Q: The target is the EIIB domain of the mannitol-specific PTS component EIICB from Mycoplasma pneumoniae: SQVTFVCDAGMGSSTMGAAIFRKELKNQNIEDITVINKAIVDLKDEKVIITISQLYDRVKAKRADATIYTINQFLDKQGYLTIIEKIKNEKN

The starting antibody Fv is: VH: QVQLQESGPGLVKPSQTLSLTCSFSGFSFSTRDVGLGWIRQPSGKGLEWLAHINSKDRKYYNPSLKSRLTISKDTSKNQVSLKITSVTAADTAVYFCARNDFDKPGFSSWGQGTLVTVSS VL: DIQMTQSTSSLSASVGDRVTITCRASQSVDLIVNWYQQKPGKAVKLLIYWASRLGSGVPSRFSGSGSGTDYTLTISSLQQEDFATYFCQQGLSVPVTFGQGTKLEIK

The predicted pose of the binder on its target:
């Protein structure tokens, strides 16, 4: 499956967030999730998205049918652990 | 040792296309997840971001100027270029090239800038 | 668009002074704020990234703080070489935007 980190400006913030998320997937031995980064303008058919709260409405407007998880800031490790648990529970 | 140098035409007539080139050294798009972008500053005024491009060829444009802007990179020449079509006097400014990198978000390295004057 | 407002366009101070420059975002930018120093004839220099992190080679007298919409740059003991124009910038949303600048002048 795929999780897409979404930013607007492409200034590196979502890349740092994605790196933290990948590390936590590795720490939990989760190997079946691919993490990619995209800007809002490049969104097309992504199904699972992580973004910050400030971008939620704009992401939702573009991808109304996607599952959108939000975090308070891209360096929020605990937020990512919570999202990983939610993703695991939806597979069951 | 990151270095960035802008080059441009100096003077451009109204309605023409402005072409700018940023030549860089001290890094490569093939080895780093970085971006290069263009910021301009009219005389005595603030900074206006125009566009940037990253190592994966993702392009970001200022929406107010998007229809007039084209950014591209030439990895083999270590260059990033910007074209601005249909210029007017409002496009007179110093144009800066700047690098955005992963480990120091923000524009971590800047060129000295190149002045472009739009005048008939 | 996220507007970055530096309410003071010009500030006079003396060597040795503690100086604070403020920047307000029109909406929360969650620490994705950078500060730059511009001097005539010189390349723009990144001072602070992500609100509070010191740029490479930047003296420790520079510091940044803030959260949400309100951010500050502080120079703890002003030096002769610090007279320049300072810009804040948000990197959260397109368009990337800068404050209008605060010129720090010798008193």
């Amino acid at each position: 499956s795929q999780v897409t980190f979404v930013c607007d400006a492409g200034m590196g913030s979502s890349t740092m967030g994605a790196a933290i998320f990948r590390k936590e997937l590795k720490n939990q031995n989760i190997e079946d999730i691919t993490v990619i980064n995209k800007a809002i303008v490049d969104l097309k058919d992504e199904k699972v998205i992580i973004t910050i709260s400030q971008l939620y409405d704009r992401v939702k407007a573009k991808r109304a049918d996607a599952t959108i998880y939000t975090i308070n800031q891209f360096l929020d490790k605990q937020g990512y652990l919570t999202i990983i648990e939610k993703i695991k529970n939806e597979k069951n | 040792q990151v270095q960035l140098q802008e080059s441009g035409p100096g003077l451009v007539k109204p309605s023409q296309t402005l072409s700018l080139t940023c030549s860089f050294s001290g890094f490569s798009f093939s080895t780093r997840d970085v971006g290069l972008g263009w910021i301009r500053q009219p005389s005595g005024k603030g900074l206006e971001w125009l566009a940037h491009i990253n190592s994966k060829d993702r392009k970001y444009y200022n929406p107010s100027l998007k229809s007039r802007l084209t950014i591209s990179k030439d990895t083999s020449k270590n260059q990033v270029s910007l074209k601005i079509t249909s210029v007017t006097a409002a496009d007179t400014a110093v144009y800066f090239c700047a690098r955005n990198d992963f480990d120091k978000p923000g524009f971590s390295s800047w060129g000295q800038g190149t002045l472009v004057t739009v005048s008939s | 668009d996220i507007q970055m407002t530096q309410s003071t366009s010009s500030l006079s101070a003396s060597v040795g002074d503690r100086v604070t420059i403020t920047c307000r975002a029109s909406q929360s930018v969650d620490l994705i704020v950078n500060w730059y120093q511009q001097k005539p004839g010189k390349a723009v220099k990144l001072l602070i990234y992500w609100a509070s992190r010191l740029g490479s080679g930047v003296p420790s007298r520079f510091s940044g703080s803030g959260s949400g919409t309100d951010y500050t740059l502080t120079i703890s003991s002003l030096q002769q070489e610090d007279f320049a124009t300072y810009f804040c910038q948000q990197g959260l949303s397109v368009p990337v935007t800068f404050g209008q600048g605060t010129k720090l002048e010798i008193k």

Where is the site?

A: It spans the target's Cys7 to Met16, with patches around Ala39, Leu55 and Phe74. All structures and binding effects here are computed, not measured. Numbering runs sequentially along each chain; binder residues carry VH or VL, and the rest are the target's.

Q: Does VH D33G + VH F102L + VL S93K weaken binding? VH Asp33 has no stable contact, VH Phe102 rests on Thr15, and VL Ser93 hydrogen-bonds to the target's Asp8 and Arg58.

A: Yes, predicted binding is weaker. No reliable structure emerges, and no single mutation can be blamed.

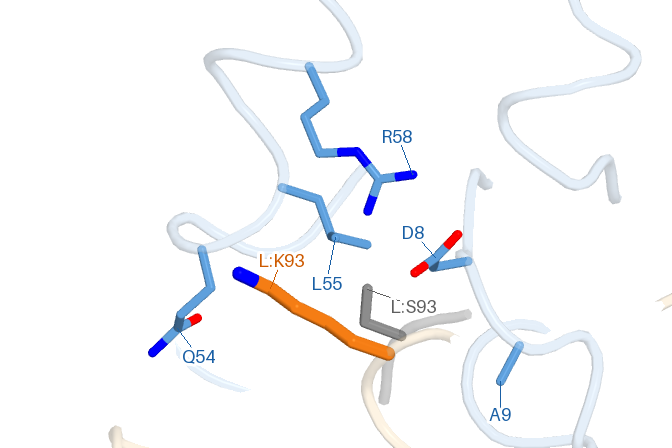
VL S93K near the target's Asp8 and Arg58, with the old side chain gray, the new one orange and target residues blue. Dashes in these pictures mark polar contacts in a single prediction; only those that persist from model to model count as bonds in the text.

Q: VH Tyr60 lies against Ala9, Gly10 and Ala39. Is VH Y60T an improvement?

A: No, it is predicted to be neither better nor worse. Its placement is uncertain, but the ring seems dispensable.

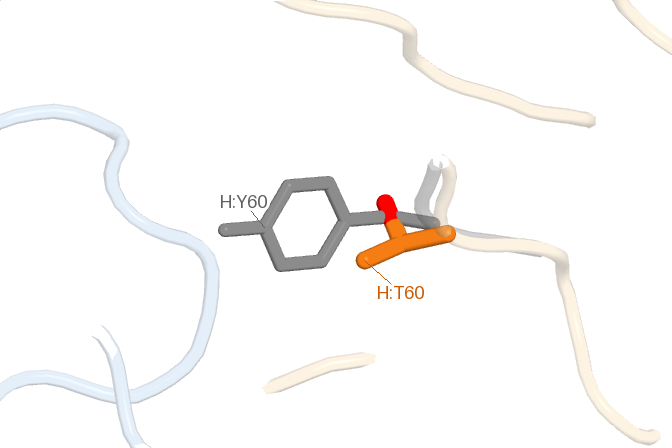
VH Y60T, with the old binder laid onto the new pose.

Q: VH Phe102 touches Thr15, VH Gly106 grazes Met11, and VL Val94 contacts Asp8 and Ala9. Before I order VH F102I + VH G106F + VL V94M, does it hurt?

A: Yes, binding is expected to suffer. Without a dependable model of the complex, the cause stays open.

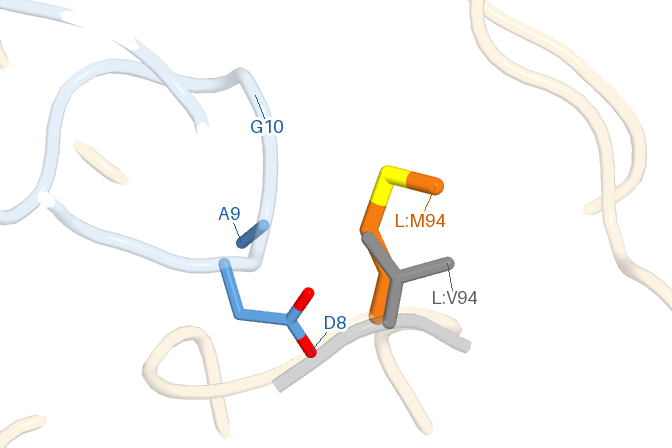
VL V94M beside the target's Asp8, Ala9 and Gly10.

Q: How would you classify VH F102H alone, at that Thr15 contact?

A: Predicted binding is unchanged. Histidine still meets Thr15, suggesting that either ring serves there.

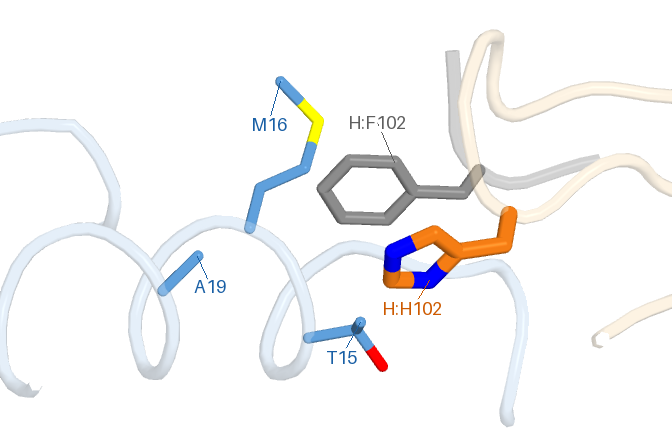
VH F102H with the target's Thr15, Met16 and Ala19.

Q: Imagine VH D33G + VH F107L. Of the old residues, only VH Phe107 has a steady partner, Met11. How would affinity compare?

A: It is predicted to be lower. The geometry is unresolved, though Met11 may miss its aromatic neighbour, since methionine often sits well against rings.

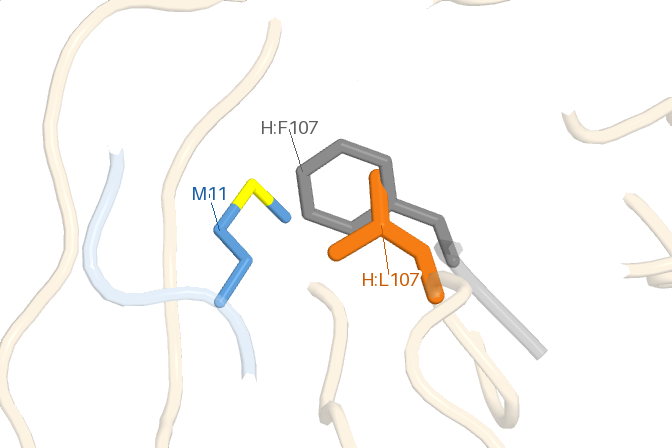
VH F107L beside the target's Met11.

Q: Does VH Y60Q, replacing the ring on Ala9, Gly10 and Ala39, make the binder less effective?

A: Yes, the prediction is weaker binding. There is no trustworthy structure to explain why threonine is tolerated and glutamine is not.

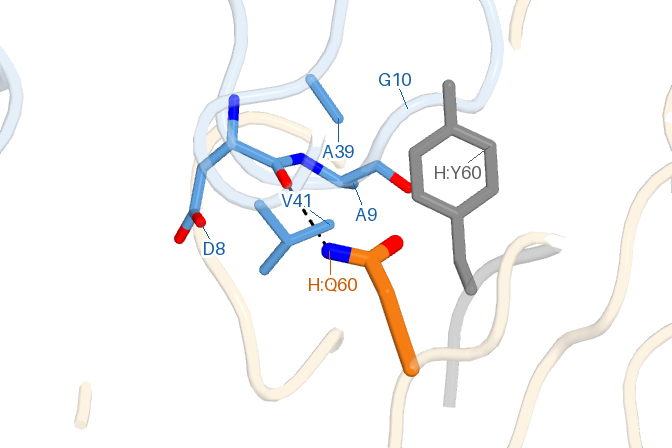
VH Y60Q near the target's Ala9, Gly10, Ala39 and Val41.

Q: Is VH Y60V + VH F102V an improvement? It removes both that ring and the one on Thr15.

A: No, the predictions suggest it is probably a regression. The new contacts cannot be placed, and the starting design remains the running best.

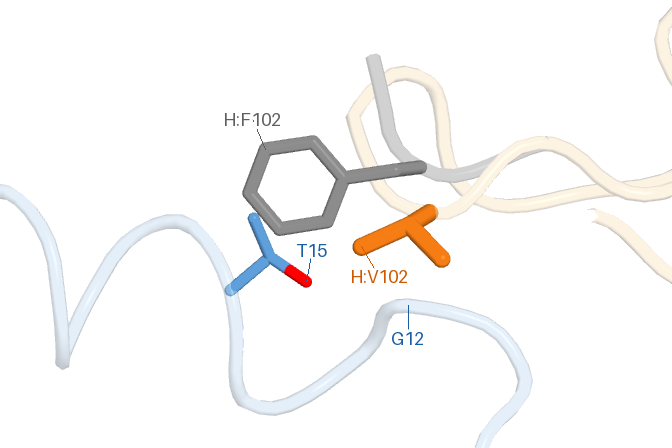
VH F102V near the target's Gly12 and Thr15, with the old binder laid onto the new pose.

Q: VL Gly91 only brushes Ala9 and Met11. Would VL G91Y do harm?

A: No, its computed effect is essentially neutral, and it is not kept. Tyrosine reaches Met11 and Ser13, but VL Ser93 and VL Val94 each lose a contact with Asp8, perhaps cancelling the gain.

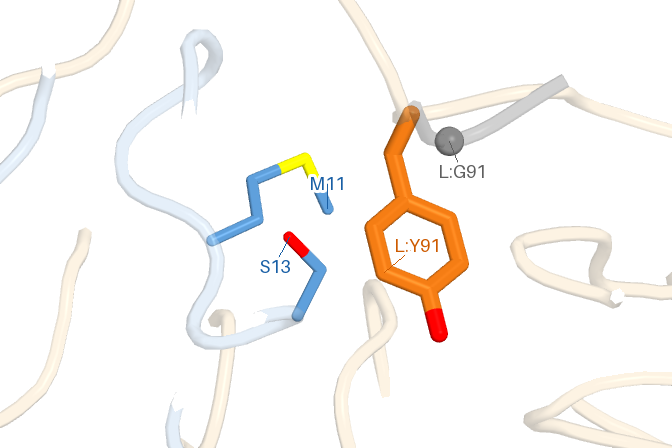
VL G91Y with the target's Met11 and Ser13.

Q: VL S93L gives up serine's hydrogen bonds to the target's Asp8 and Arg58. Is binding increased, decreased or unchanged?

A: Predicted binding is increased, making this the running best. Leucine nestles against Asp8 and Leu55, and nonpolar contact plausibly outweighs hydrogen bonds for which water competes.

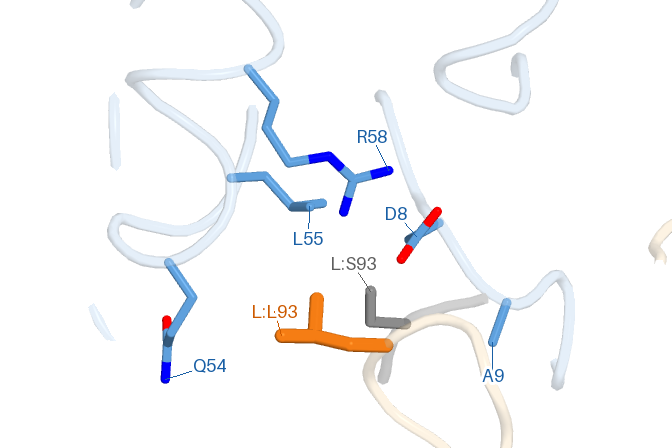
VL S93L among the target's Asp8, Leu55 and Arg58.

Q: VH Arg58 forms a salt bridge with Asp42, and VL Leu93 now touches Asp8 and Leu55. How would VH R58K + VL L93F compare?

A: Its modelled affinity is lower. Lysine only skims Val41 and Asp42, and phenylalanine sits loosely by Asp8 and Leu55. Keeping charge and hydrophobicity apparently does not preserve fit.

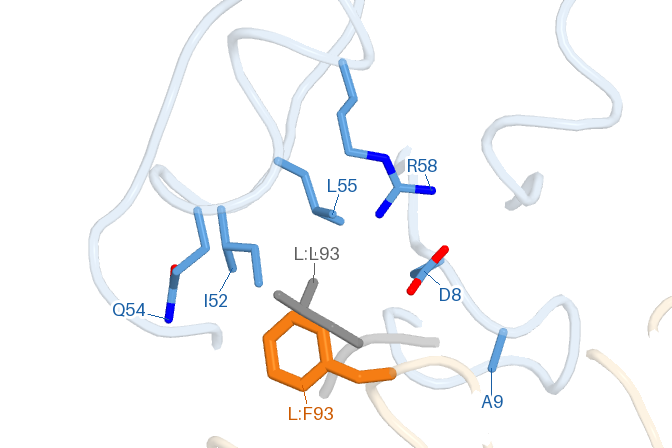
VL L93F near the target's Asp8, Ile52, Gln54 and Leu55.

Q: Does VL L31F + VL V94L weaken binding? VL Leu31 grazes Gln73, while VL Val94 touches Asp8 and Ala9, its backbone hydrogen-bonding to Asp8.

A: Yes, slightly, in the prediction. Leucine keeps valine's contacts and phenylalanine meets Gln73 and Leu75. The cost may lie elsewhere: VL Asp30 loses a hydrogen bond to Gln54, and VL Val96 leaves Met11.

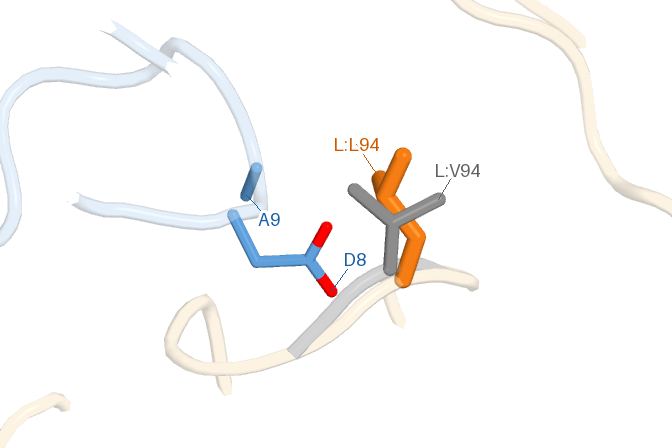
VL V94L beside the target's Asp8 and Ala9.

Q: Is VH R58S, which removes the salt bridge to Asp42, an improvement?

A: Yes, a slight predicted one, and it is carried forward. Serine hydrogen-bonds to Asp42, so a short polar group may suffice without the cost of ordering a long, flexible chain.

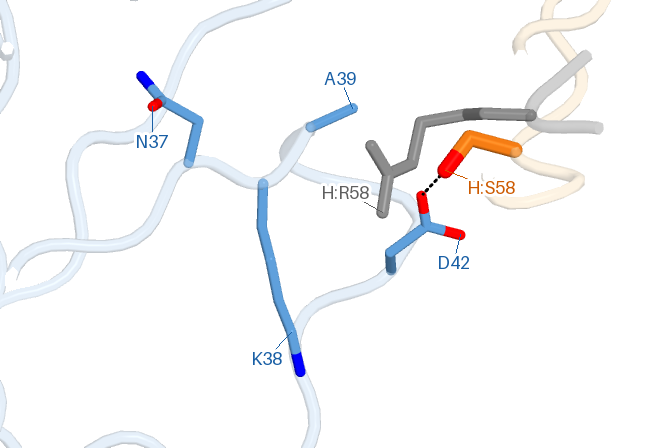
VH R58S near the target's Lys38, Ala39 and Asp42.

Q: Would VH N54R + VH Y60D + VL V94L hurt? VH Asn54 has no steady partner, VH Tyr60 covers Ala9, Gly10 and Ala39, and VL Val94 meets Asp8 and Ala9.

A: No, it is predicted to help greatly, and this candidate becomes the running best. VH Arg54 hydrogen-bonds to Ala9's backbone in place of VH His52, VH Asp60 touches Val41, and VL Leu94 retains valine's contacts. VH Phe102 also gains Cys7 and Ala39, and VH Asp103 pairs backbone to backbone with Gly10. The gain may come from CDR-H3 settling differently, though no one mutation can take the credit.

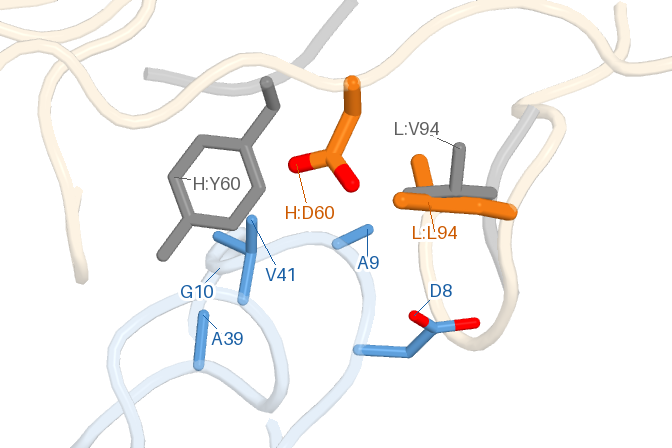
VL V94L and VH Y60D with the target's Asp8, Ala9, Ala39 and Val41.

Q: Classify VH K59L + VH P105L + VL L92S. VH Lys59 brushes Val41, VH Pro105 brushes Met11, and VL Leu92 rests against Ile52 and Phe74.

A: Predicted binding is sharply decreased, with no reliable arrangement. Losing leucine's hydrophobic contacts or proline's loop rigidity could be responsible.

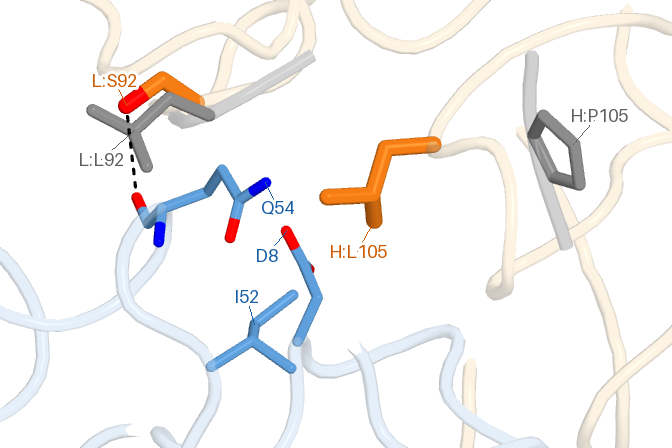
VL L92S and VH P105L with the target's Asp8, Ile52 and Gln54, the old binder laid onto the new pose.

Q: Picture VH R54H + VH K56R + VH D101Y. VH Arg54 bonds to Ala9's backbone, VH Lys56 grazes Asp42, and VH Asp101 grazes Gly10. Where would affinity land?

A: Far below the running best, as modelled. Histidine touches Gly10 without the Ala9 bond, the new arginine approaches the likewise positive Lys38, and tyrosine finds no stable partner. VH Phe102 also loses Cys7, Gly10 and Lys38. Repulsion and lost contacts may both contribute.

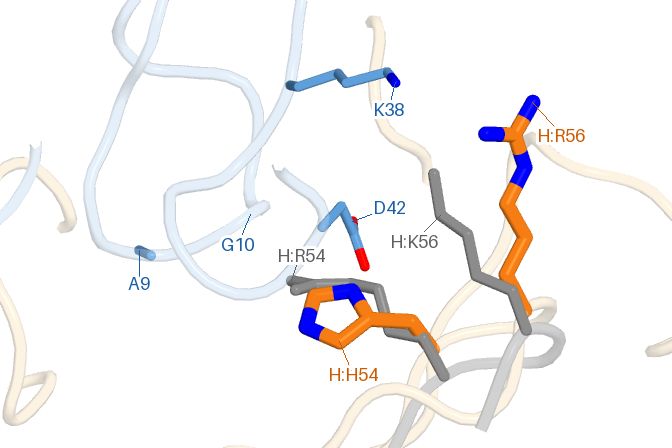
VH R54H and VH K56R near the target's Ala9, Gly10, Lys38 and Asp42.

Q: Neither VH Asp33 nor VL Gly55 has a steady target contact. Does VH D33G + VL G55A make the binder less effective?

A: No, it is predicted to be slightly more effective, and both mutations are kept. Neither new residue engages the target, so contacts do not explain it.

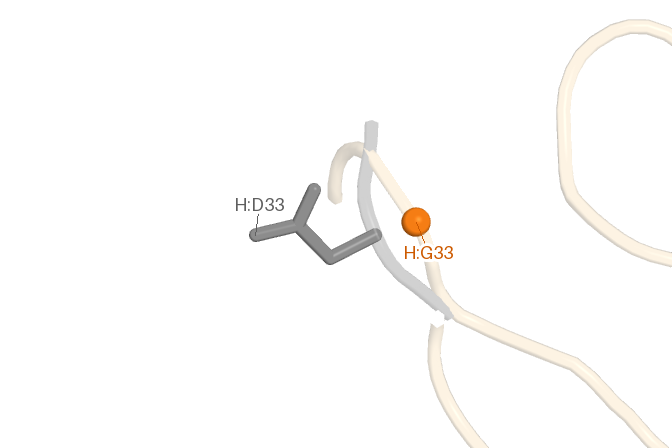
VH D33G, with no target residue close enough to draw.

Q: Is VH D103H + VL I32S + VL L94T an improvement? VH Asp103 hydrogen-bonds to Gly10 and Thr15, VL Ile32 covers Met11, Gly12, Ser13 and Met16, and VL Leu94 meets Asp8 and Ala9.

A: No, it is a large predicted regression. Threonine adds a hydrogen bond to Asp8, but histidine scarcely reaches Thr15 and serine only skims Ser13. The loosened hold on Gly10 to Met16 likely outweighs the new bond.

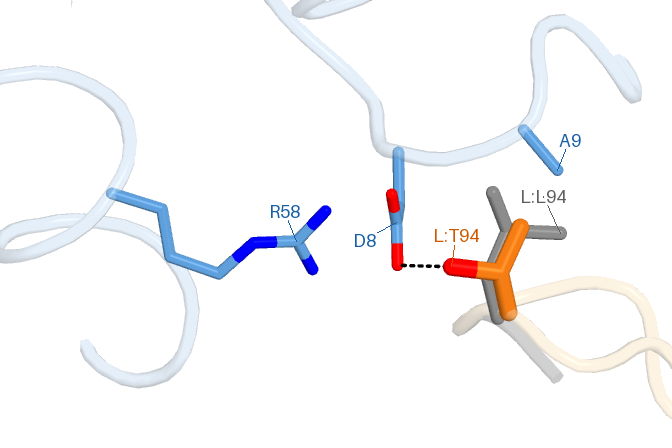
VL L94T beside the target's Asp8, Ala9 and Arg58.

Q: VH Asp60 leans on Val41. Would VH D60I cost any binding?

A: No, it is computed to be about neutral, so aspartate stays. Isoleucine also touches Val41, suggesting that the negative charge is not essential.

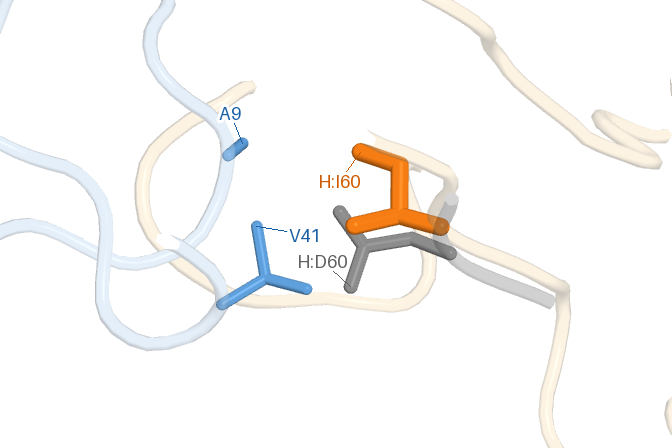
VH D60I near the target's Ala9 and Val41.

Q: Which candidate is best overall?

A: The one carrying VH D33G + VH N54R + VH R58S + VH Y60D + VL G55A + VL S93L + VL V94L. It is predicted to bind far better than the start, with a confidently modelled interface.

Its sequence is: VH: QVQLQESGPGLVKPSQTLSLTCSFSGFSFSTRGVGLGWIRQPSGKGLEWLAHIRSKDSKDYNPSLKSRLTISKDTSKNQVSLKITSVTAADTAVYFCARNDFDKPGFSSWGQGTLVTVSS VL: DIQMTQSTSSLSASVGDRVTITCRASQSVDLIVNWYQQKPGKAVKLLIYWASRLASGVPSRFSGSGSGTDYTLTISSLQQEDFATYFCQQGLLLPVTFGQGTKLEIK

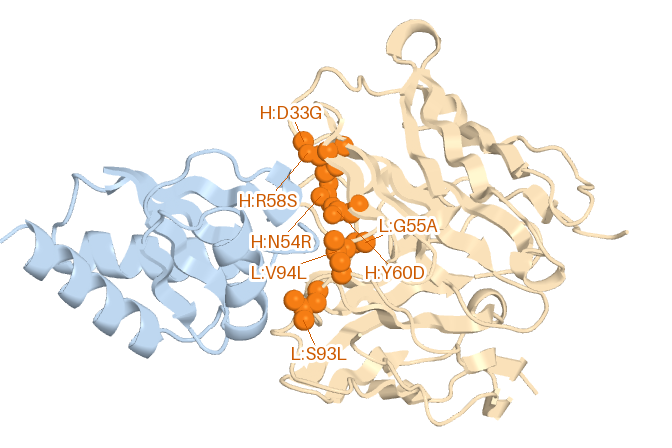
The whole final complex, target pale blue and binder pale orange, with side chains that differ from the start as orange spheres.

Q: What does this target want from a binder?

A: The predictions favor hydrophobic cover around Met11 and its neighbours, from VH Phe107, VL Ile32, VL Trp50 and VL Val96, with VH Phe102 spanning Cys7 and Ala39. Leucines suit VL 92, against Ile52 and Phe74, and VL 93, against Leu55. The favored design also hydrogen-bonds to the target's backbone through VH Arg54 and VH Asp103, and meets Asp42 with a small polar residue, VH Ser58. VH 60 accepts aspartate or isoleucine there.

The predictions discourage serine at VL 32 or VL 92, lysine or phenylalanine at VL 93, histidine at VH 54 or VH 103, and positive charge close to Lys38. Those warnings come from combined mutations, so each is less certain individually.